# Fitting a nanobody to a BadM/Rrf2 regulator

The nanobody covers a patch made of a helix end, a short strand and neighboring loops, with a second helix at its edge. This surface, which mixes nonpolar and charged side chains, belongs to a BadM/Rrf2 family transcriptional regulator from Apibacter.

Target sequence: MFSKTSEYAIKIMIYLSANSTVDNLRQVKEVSEALNTPGPFTAKILQQLVKAGLLLSMKGKYGGFTLSRELRDIKISDIVIAVDGEKSINRCLLGLKDCSSENPCPLHHKFYRIKDDFKKYVLDSTLEV

Starting nanobody: QVQLVESGGGVVQPGRSLRLSCAASGFTFSRYLMGWYRQAPGKQRELVASINGDSRYINYADSVKGRFTISRDNSKNTMYLQMNSLKPEDTAVYYCAKAYSIDGNAADYWGQGTQVTVSS

Numbering runs sequentially along each chain and follows no antibody scheme. All structures and outcomes here are computed, so experiments might show different effects on binding. Each design is made from, and compared with, the best one so far, called the parent.

## Design 1

In the binder's CDR1, Y32 rests against target A52 and G53, where the helix ends. What does Y32N do?

Prediction: The change is computed to be unfavorable. The complex cannot be modelled reliably, so its contacts are unknown, but a small polar amide probably cannot cover the surface that the ring does.

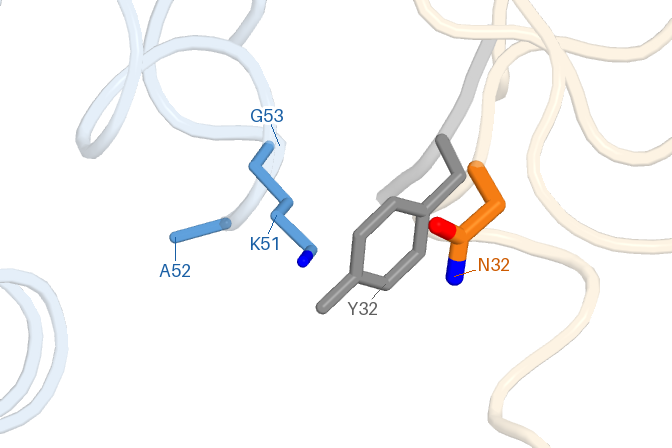
Y32N beside target K51, A52 and G53, with the old side chain gray, the new one orange and target residues blue. The close-ups each come from a single predicted structure, whose polar contacts are dashed; a bond that most other predictions lack is treated as absent in the text.

## Design 2

Binder Y57 in CDR2 lies against target M58. Binder D103 in CDR3 touches target M58 and K59 and hydrogen-bonds to the K59 backbone. How do Y57I and D103P fare together?

Prediction: This design is inferior by the score, and its placement is uncertain. Proline may distort CDR3 and isoleucine may fall short of M58, but the two effects cannot be separated.

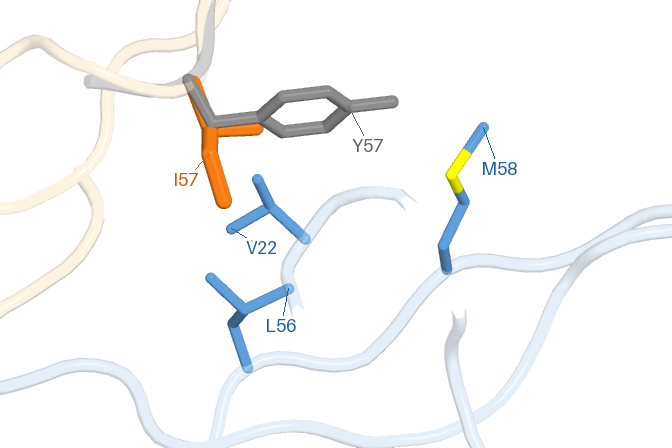
Y57I, overlaid on the parent's pose, near target V22, L56 and M58.

## Design 3

Y32F removes only the hydroxyl from the binder ring that covers target A52 and G53. What follows?

Prediction: The nanobody is predicted to bind more weakly, with no dependable binding mode. An aromatic ring alone seems insufficient, although the parent's contacts do not reveal what the hydroxyl contributes.

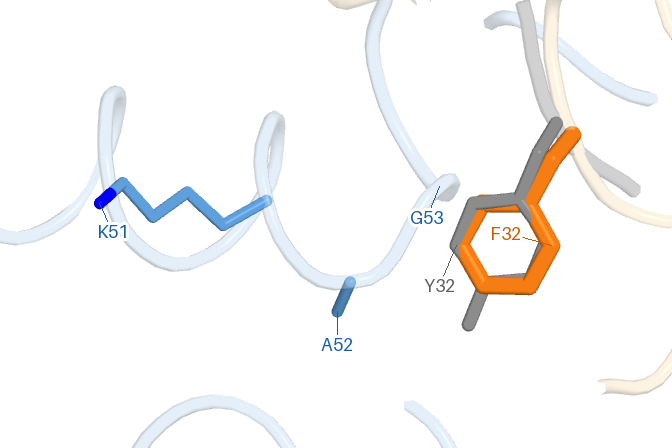
Y32F with target K51, A52 and G53.

## Design 4

Binder D54 in CDR2 sits near the like charge of target E70, while binder D103 meets target M58 and K59. What comes of D54L with D103S?

Prediction: The pair is predicted to be harmful, and no trustworthy structure emerges. Any relief of repulsion may be outweighed by an exposed leucine or by serine's smaller contact surface.

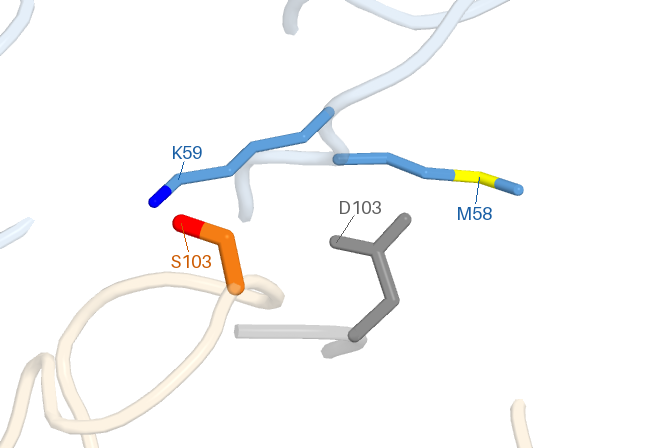
D103S, placed on the parent's pose, beside target M58 and K59.

## Design 5

In CDR3, binder Y100 leans on target K51 and makes a backbone hydrogen bond with target S57. What is the effect of Y100R?

Prediction: Arginine is computed to be unfavorable. Its contacts are unresolved, but a positive charge beside K51 plausibly replaces useful packing with repulsion.

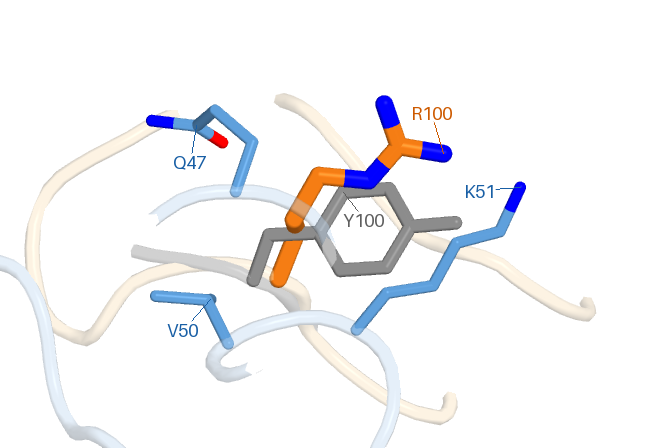
Y100R near target Q47, V50 and K51.

## Design 6

Binder R56 in CDR2 only grazes target E70, and binder Y32 covers target A52 and G53. How does Y32N perform alongside R56K?

Prediction: By the score, the combination is inferior. The nanobody has no clear position on the target. Y32N, already unfavorable alone, could account for this, leaving the effect of R56K unknown.

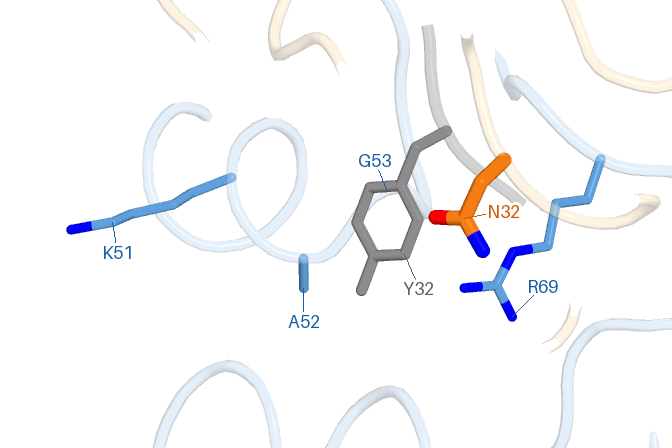
Y32N among target K51, A52, G53 and R69.

## Design 7

Binder R31 in CDR1 forms a salt bridge with target D78 and lies against target R69 despite their like charges. Its neighbor Y32 meets the helix end. What do R31S and Y32F do?

Prediction: This design is predicted to bind more weakly, and its geometry is in doubt. Serine cannot keep the salt bridge, but Y32F is unfavorable alone, so the cost of R31S is unclear.

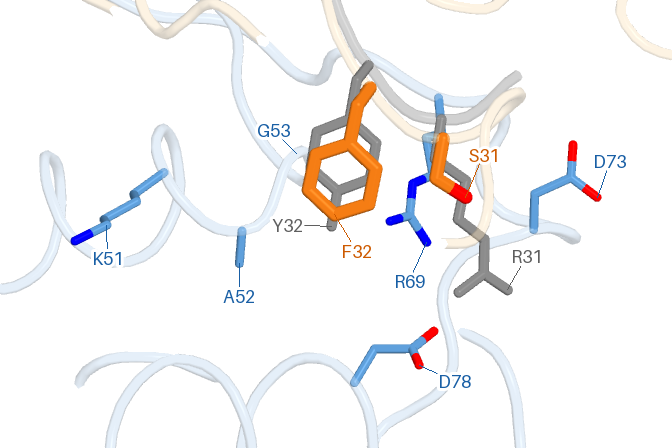
Y32F and R31S with target A52, G53, R69 and D78.

## Design 8

Y32N shrinks the binder residue over target A52 and G53, while D103Y enlarges the one at target M58 and K59. What is the net result?

Prediction: Together they are predicted to be harmful, so the starting nanobody remains the parent. No reliable complex is available, but a ring at position 103 apparently does not make up for losing one at 32.

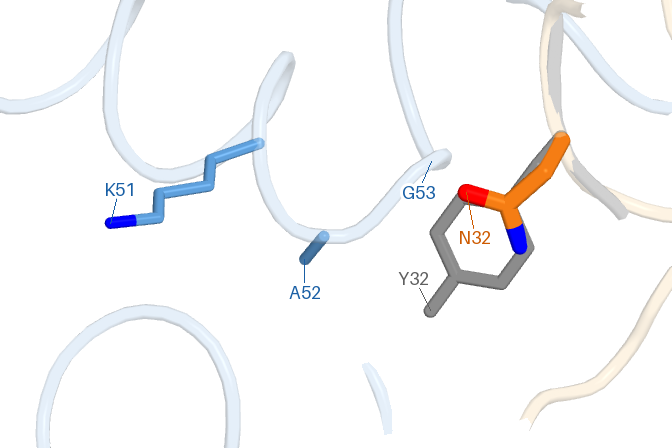
Y32N, superposed on the parent's pose, by target K51, A52 and G53.

## Design 9

Binder D108 in CDR3 makes only glancing contact with target K51. What happens when D108E lengthens it by one carbon?

Prediction: The change is predicted to be helpful, and this design becomes the parent. E108 still only brushes K51, but binder K98 gains a hydrogen bond to the K51 backbone. The benefit may therefore be indirect, through a shift in the loop.

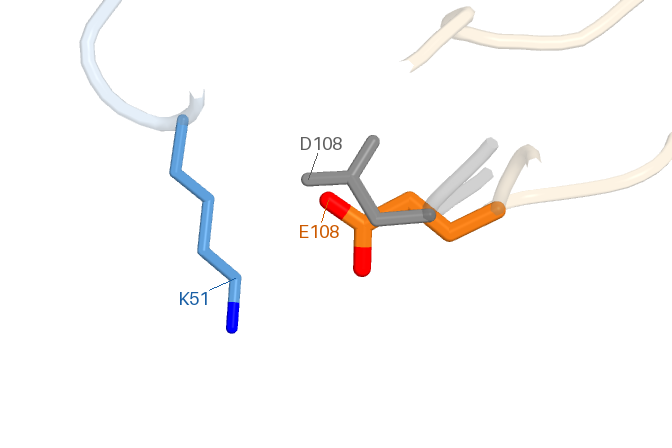
D108E next to target K51.

## Design 10

Binder D54 is close to the negative charge of target E70, and binder Y32 lies over target A52 and G53. How do the conservative changes Y32F and D54E fare?

Prediction: They are computed to be strongly unfavorable, leaving no credible pose. The missing hydroxyl is again a suspect, and glutamate might bring its charge nearer to E70.

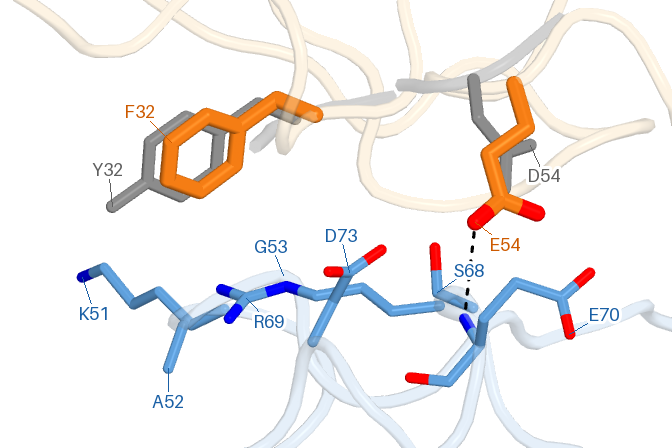
D54E and Y32F with target A52, G53, S68, R69 and E70.

## Design 11

Binder Y100 contacts target K51 and has a backbone hydrogen bond with target S57, while binder E108 skims K51. What results from Y100L with E108D, which restores the starting aspartate?

Prediction: The design is superior by the score, and both changes carry forward. L100 sits against K51 without the S57 bond. D108 now presses on K51 and forms a salt bridge with it, while binder K98 loses its hydrogen bond.

This sequence differs from the start only by Y100L, so the gain over the start belongs to leucine. Its smaller side chain may suit the lysine's hydrocarbon stem while letting the charged tip reach D108.

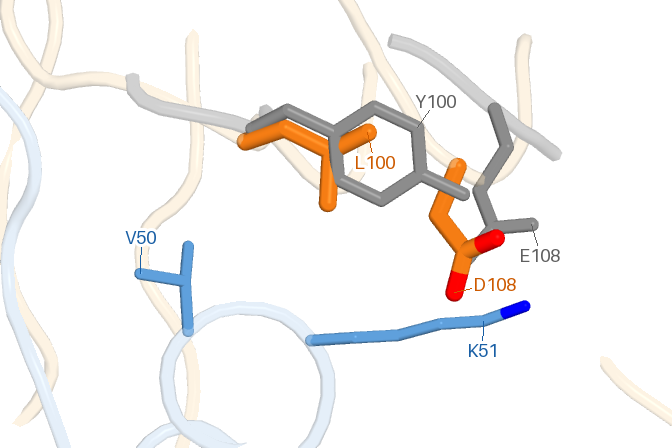
Y100L and E108D beside target V50 and K51.

## Design 12

Y32D puts a carboxylate in place of the binder ring on target A52 and G53. How does the interface respond?

Prediction: The nanobody is predicted to bind far more weakly and cannot be placed with confidence. Aspartate probably loses the packing and is costly to bury against two uncharged residues.

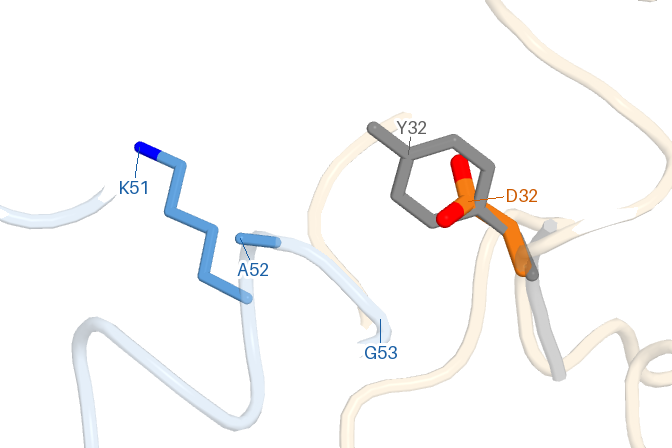
Y32D facing target K51, A52 and G53.

## Design 13

Binder I102 in CDR3 pairs backbone to backbone with target S57 and rests on target M58. Binder R31 touches target R69 and forms a salt bridge with target D78. What do R31S and I102Q bring?

Prediction: The pair is predicted to be very harmful, with new contacts undetermined. Losing the salt bridge, setting a polar amide against methionine, or both could be responsible.

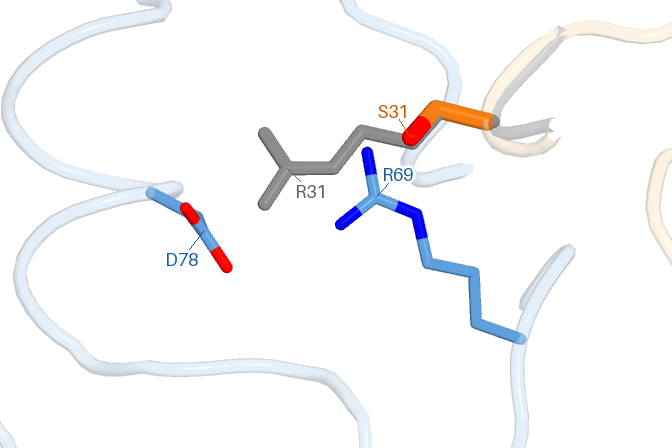
R31S, laid over the parent's pose, near target R69 and D78.

## Design 14

In the current parent, binder Y57 lies against target V22 and L56. Binder D103 touches target M58 and K59 and hydrogen-bonds to the K59 backbone. What follows from Y57L and D103N?

Prediction: The design is predicted to bind more tightly and becomes the parent. L57 makes only light contact with L56, while N103 keeps the K59 packing and hydrogen bond but leaves M58. Binder Y32 gains a hydrogen bond to the target A52 backbone, and binder N52 trades its bond to the target S68 backbone for contact with L56. Binder D54 and R56 no longer engage target E70.

CDR2 seems to resettle, easing the repulsion between D54 and E70, though neither change can be credited alone.

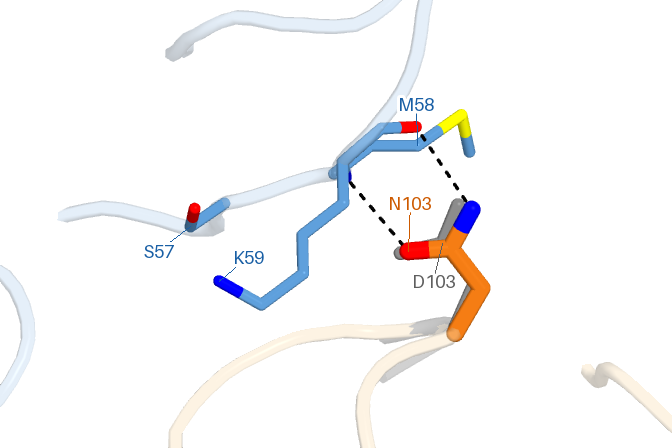
D103N alongside target S57, M58 and K59.

## Design 15

Binder L33 in CDR1 nestles against L56 on the target strand. What does L33V do?

Prediction: This single change is computed to be highly unfavorable. V33 scarcely reaches L56, although binder L57 gains contact with target M58 and binder L100 a backbone hydrogen bond with target S57. Leucine's extra reach appears to matter more than those gains.

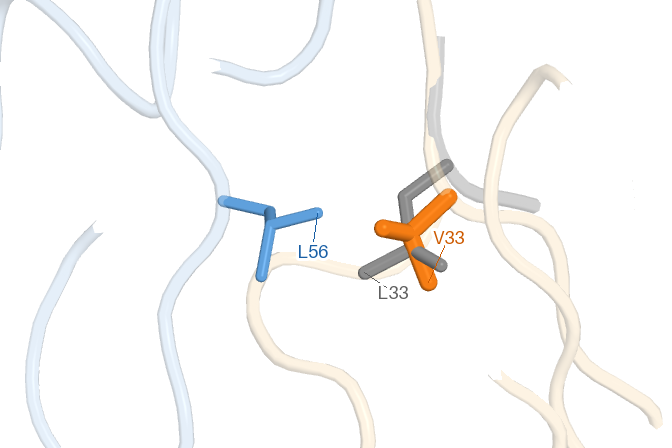
L33V opposite target L56.

## Design 16

In CDR3, binder L100 contacts target K51 and binder S101 contacts target S57. How do L100Y and S101K compare with the parent?

Prediction: The result is far inferior by the score, and its structure is unreliable. Tyrosine reverses an earlier gain, and lysine may crowd the strand or be repelled by nearby target lysines.

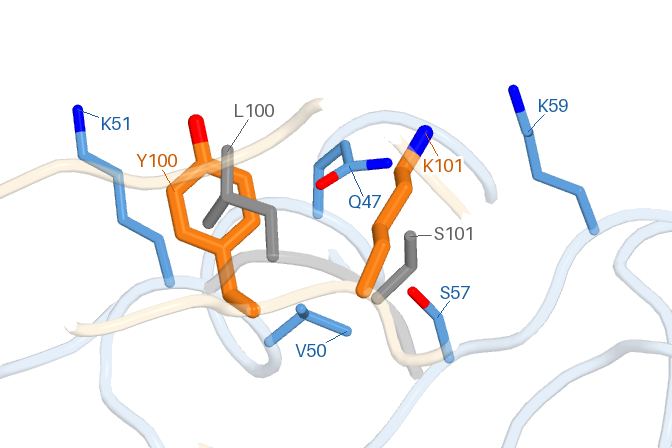
L100Y and S101K with target K51, S57 and K59.

## Design 17

Binder I102 engages target S57 and M58, and binder N103 touches and hydrogen-bonds to target K59. What happens when I102V and N103S shorten both?

Prediction: The changes are predicted to be very harmful. V102 keeps isoleucine's contacts, and S103 keeps the hydrogen bond but loses its packing on K59. Binder S101 loses contact with S57, while binder L100 gains a backbone bond to it. A looser fit may contribute, but these contacts do not fully explain so large a drop.

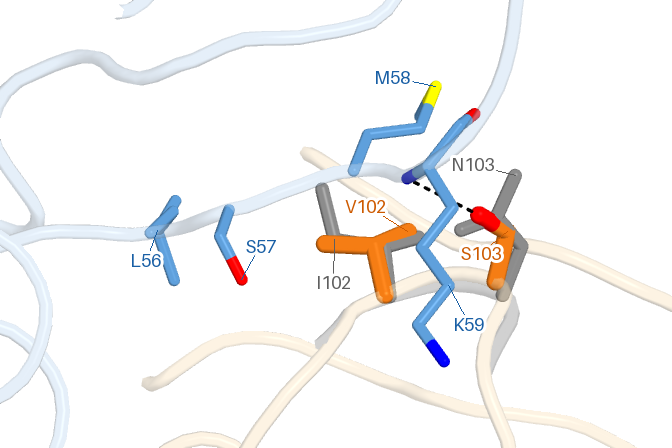
I102V and N103S along target L56, S57, M58 and K59.

## Design 18

Binder L100 lies on target K51, and binder I102 runs alongside target S57 and M58. What is the effect of L100T with I102R?

Prediction: This design is predicted to bind much more weakly, and its arrangement on the target is uncertain. Both changes put more polar side chains where nonpolar ones sit, and either could spoil the fit.

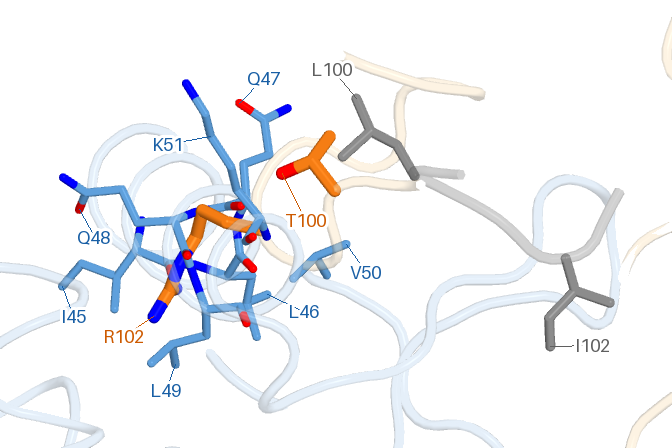
I102R and L100T, overlaid on the parent's pose, with target residues I45 through K51.

## What the target asks of a binder

Design 14 is the best overall, carrying Y57L, Y100L and D103N. It is far superior to the start by the score, and its interface is predicted with moderate confidence.

Final nanobody: QVQLVESGGGVVQPGRSLRLSCAASGFTFSRYLMGWYRQAPGKQRELVASINGDSRLINYADSVKGRFTISRDNSKNTMYLQMNSLKPEDTAVYYCAKALSINGNAADYWGQGTQVTVSS

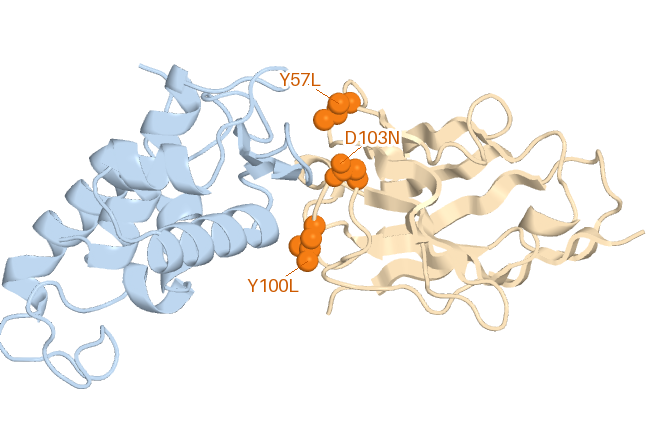
The whole final complex, with the target pale blue, the binder pale orange and side chains that differ from the start as orange spheres.

In CDR1, the predictions favor tyrosine at binder position 32, covering target A52 and G53 and hydrogen-bonding to the A52 backbone, and leucine at 33, long enough to reach target L56. Single changes support both. Binder R31 supplies a salt bridge to target D78, though its value is never isolated.

In CDR3, they favor leucine at 100 against target K51, with aspartate at 108 meeting the charge. Along target S57 to K59, the preferred binder residues are a small S101, a nonpolar I102 with its backbone paired to the strand, and a neutral, hydrogen-bonding N103, accompanied by L57 in CDR2. These last four preferences rest on combined changes and are less certain.

The predictions argue against replacing Y32, even with phenylalanine, against shortening L33, and against a positive charge at binder position 100. More tentatively, they disfavor polar or smaller side chains at 102 and serine at 103.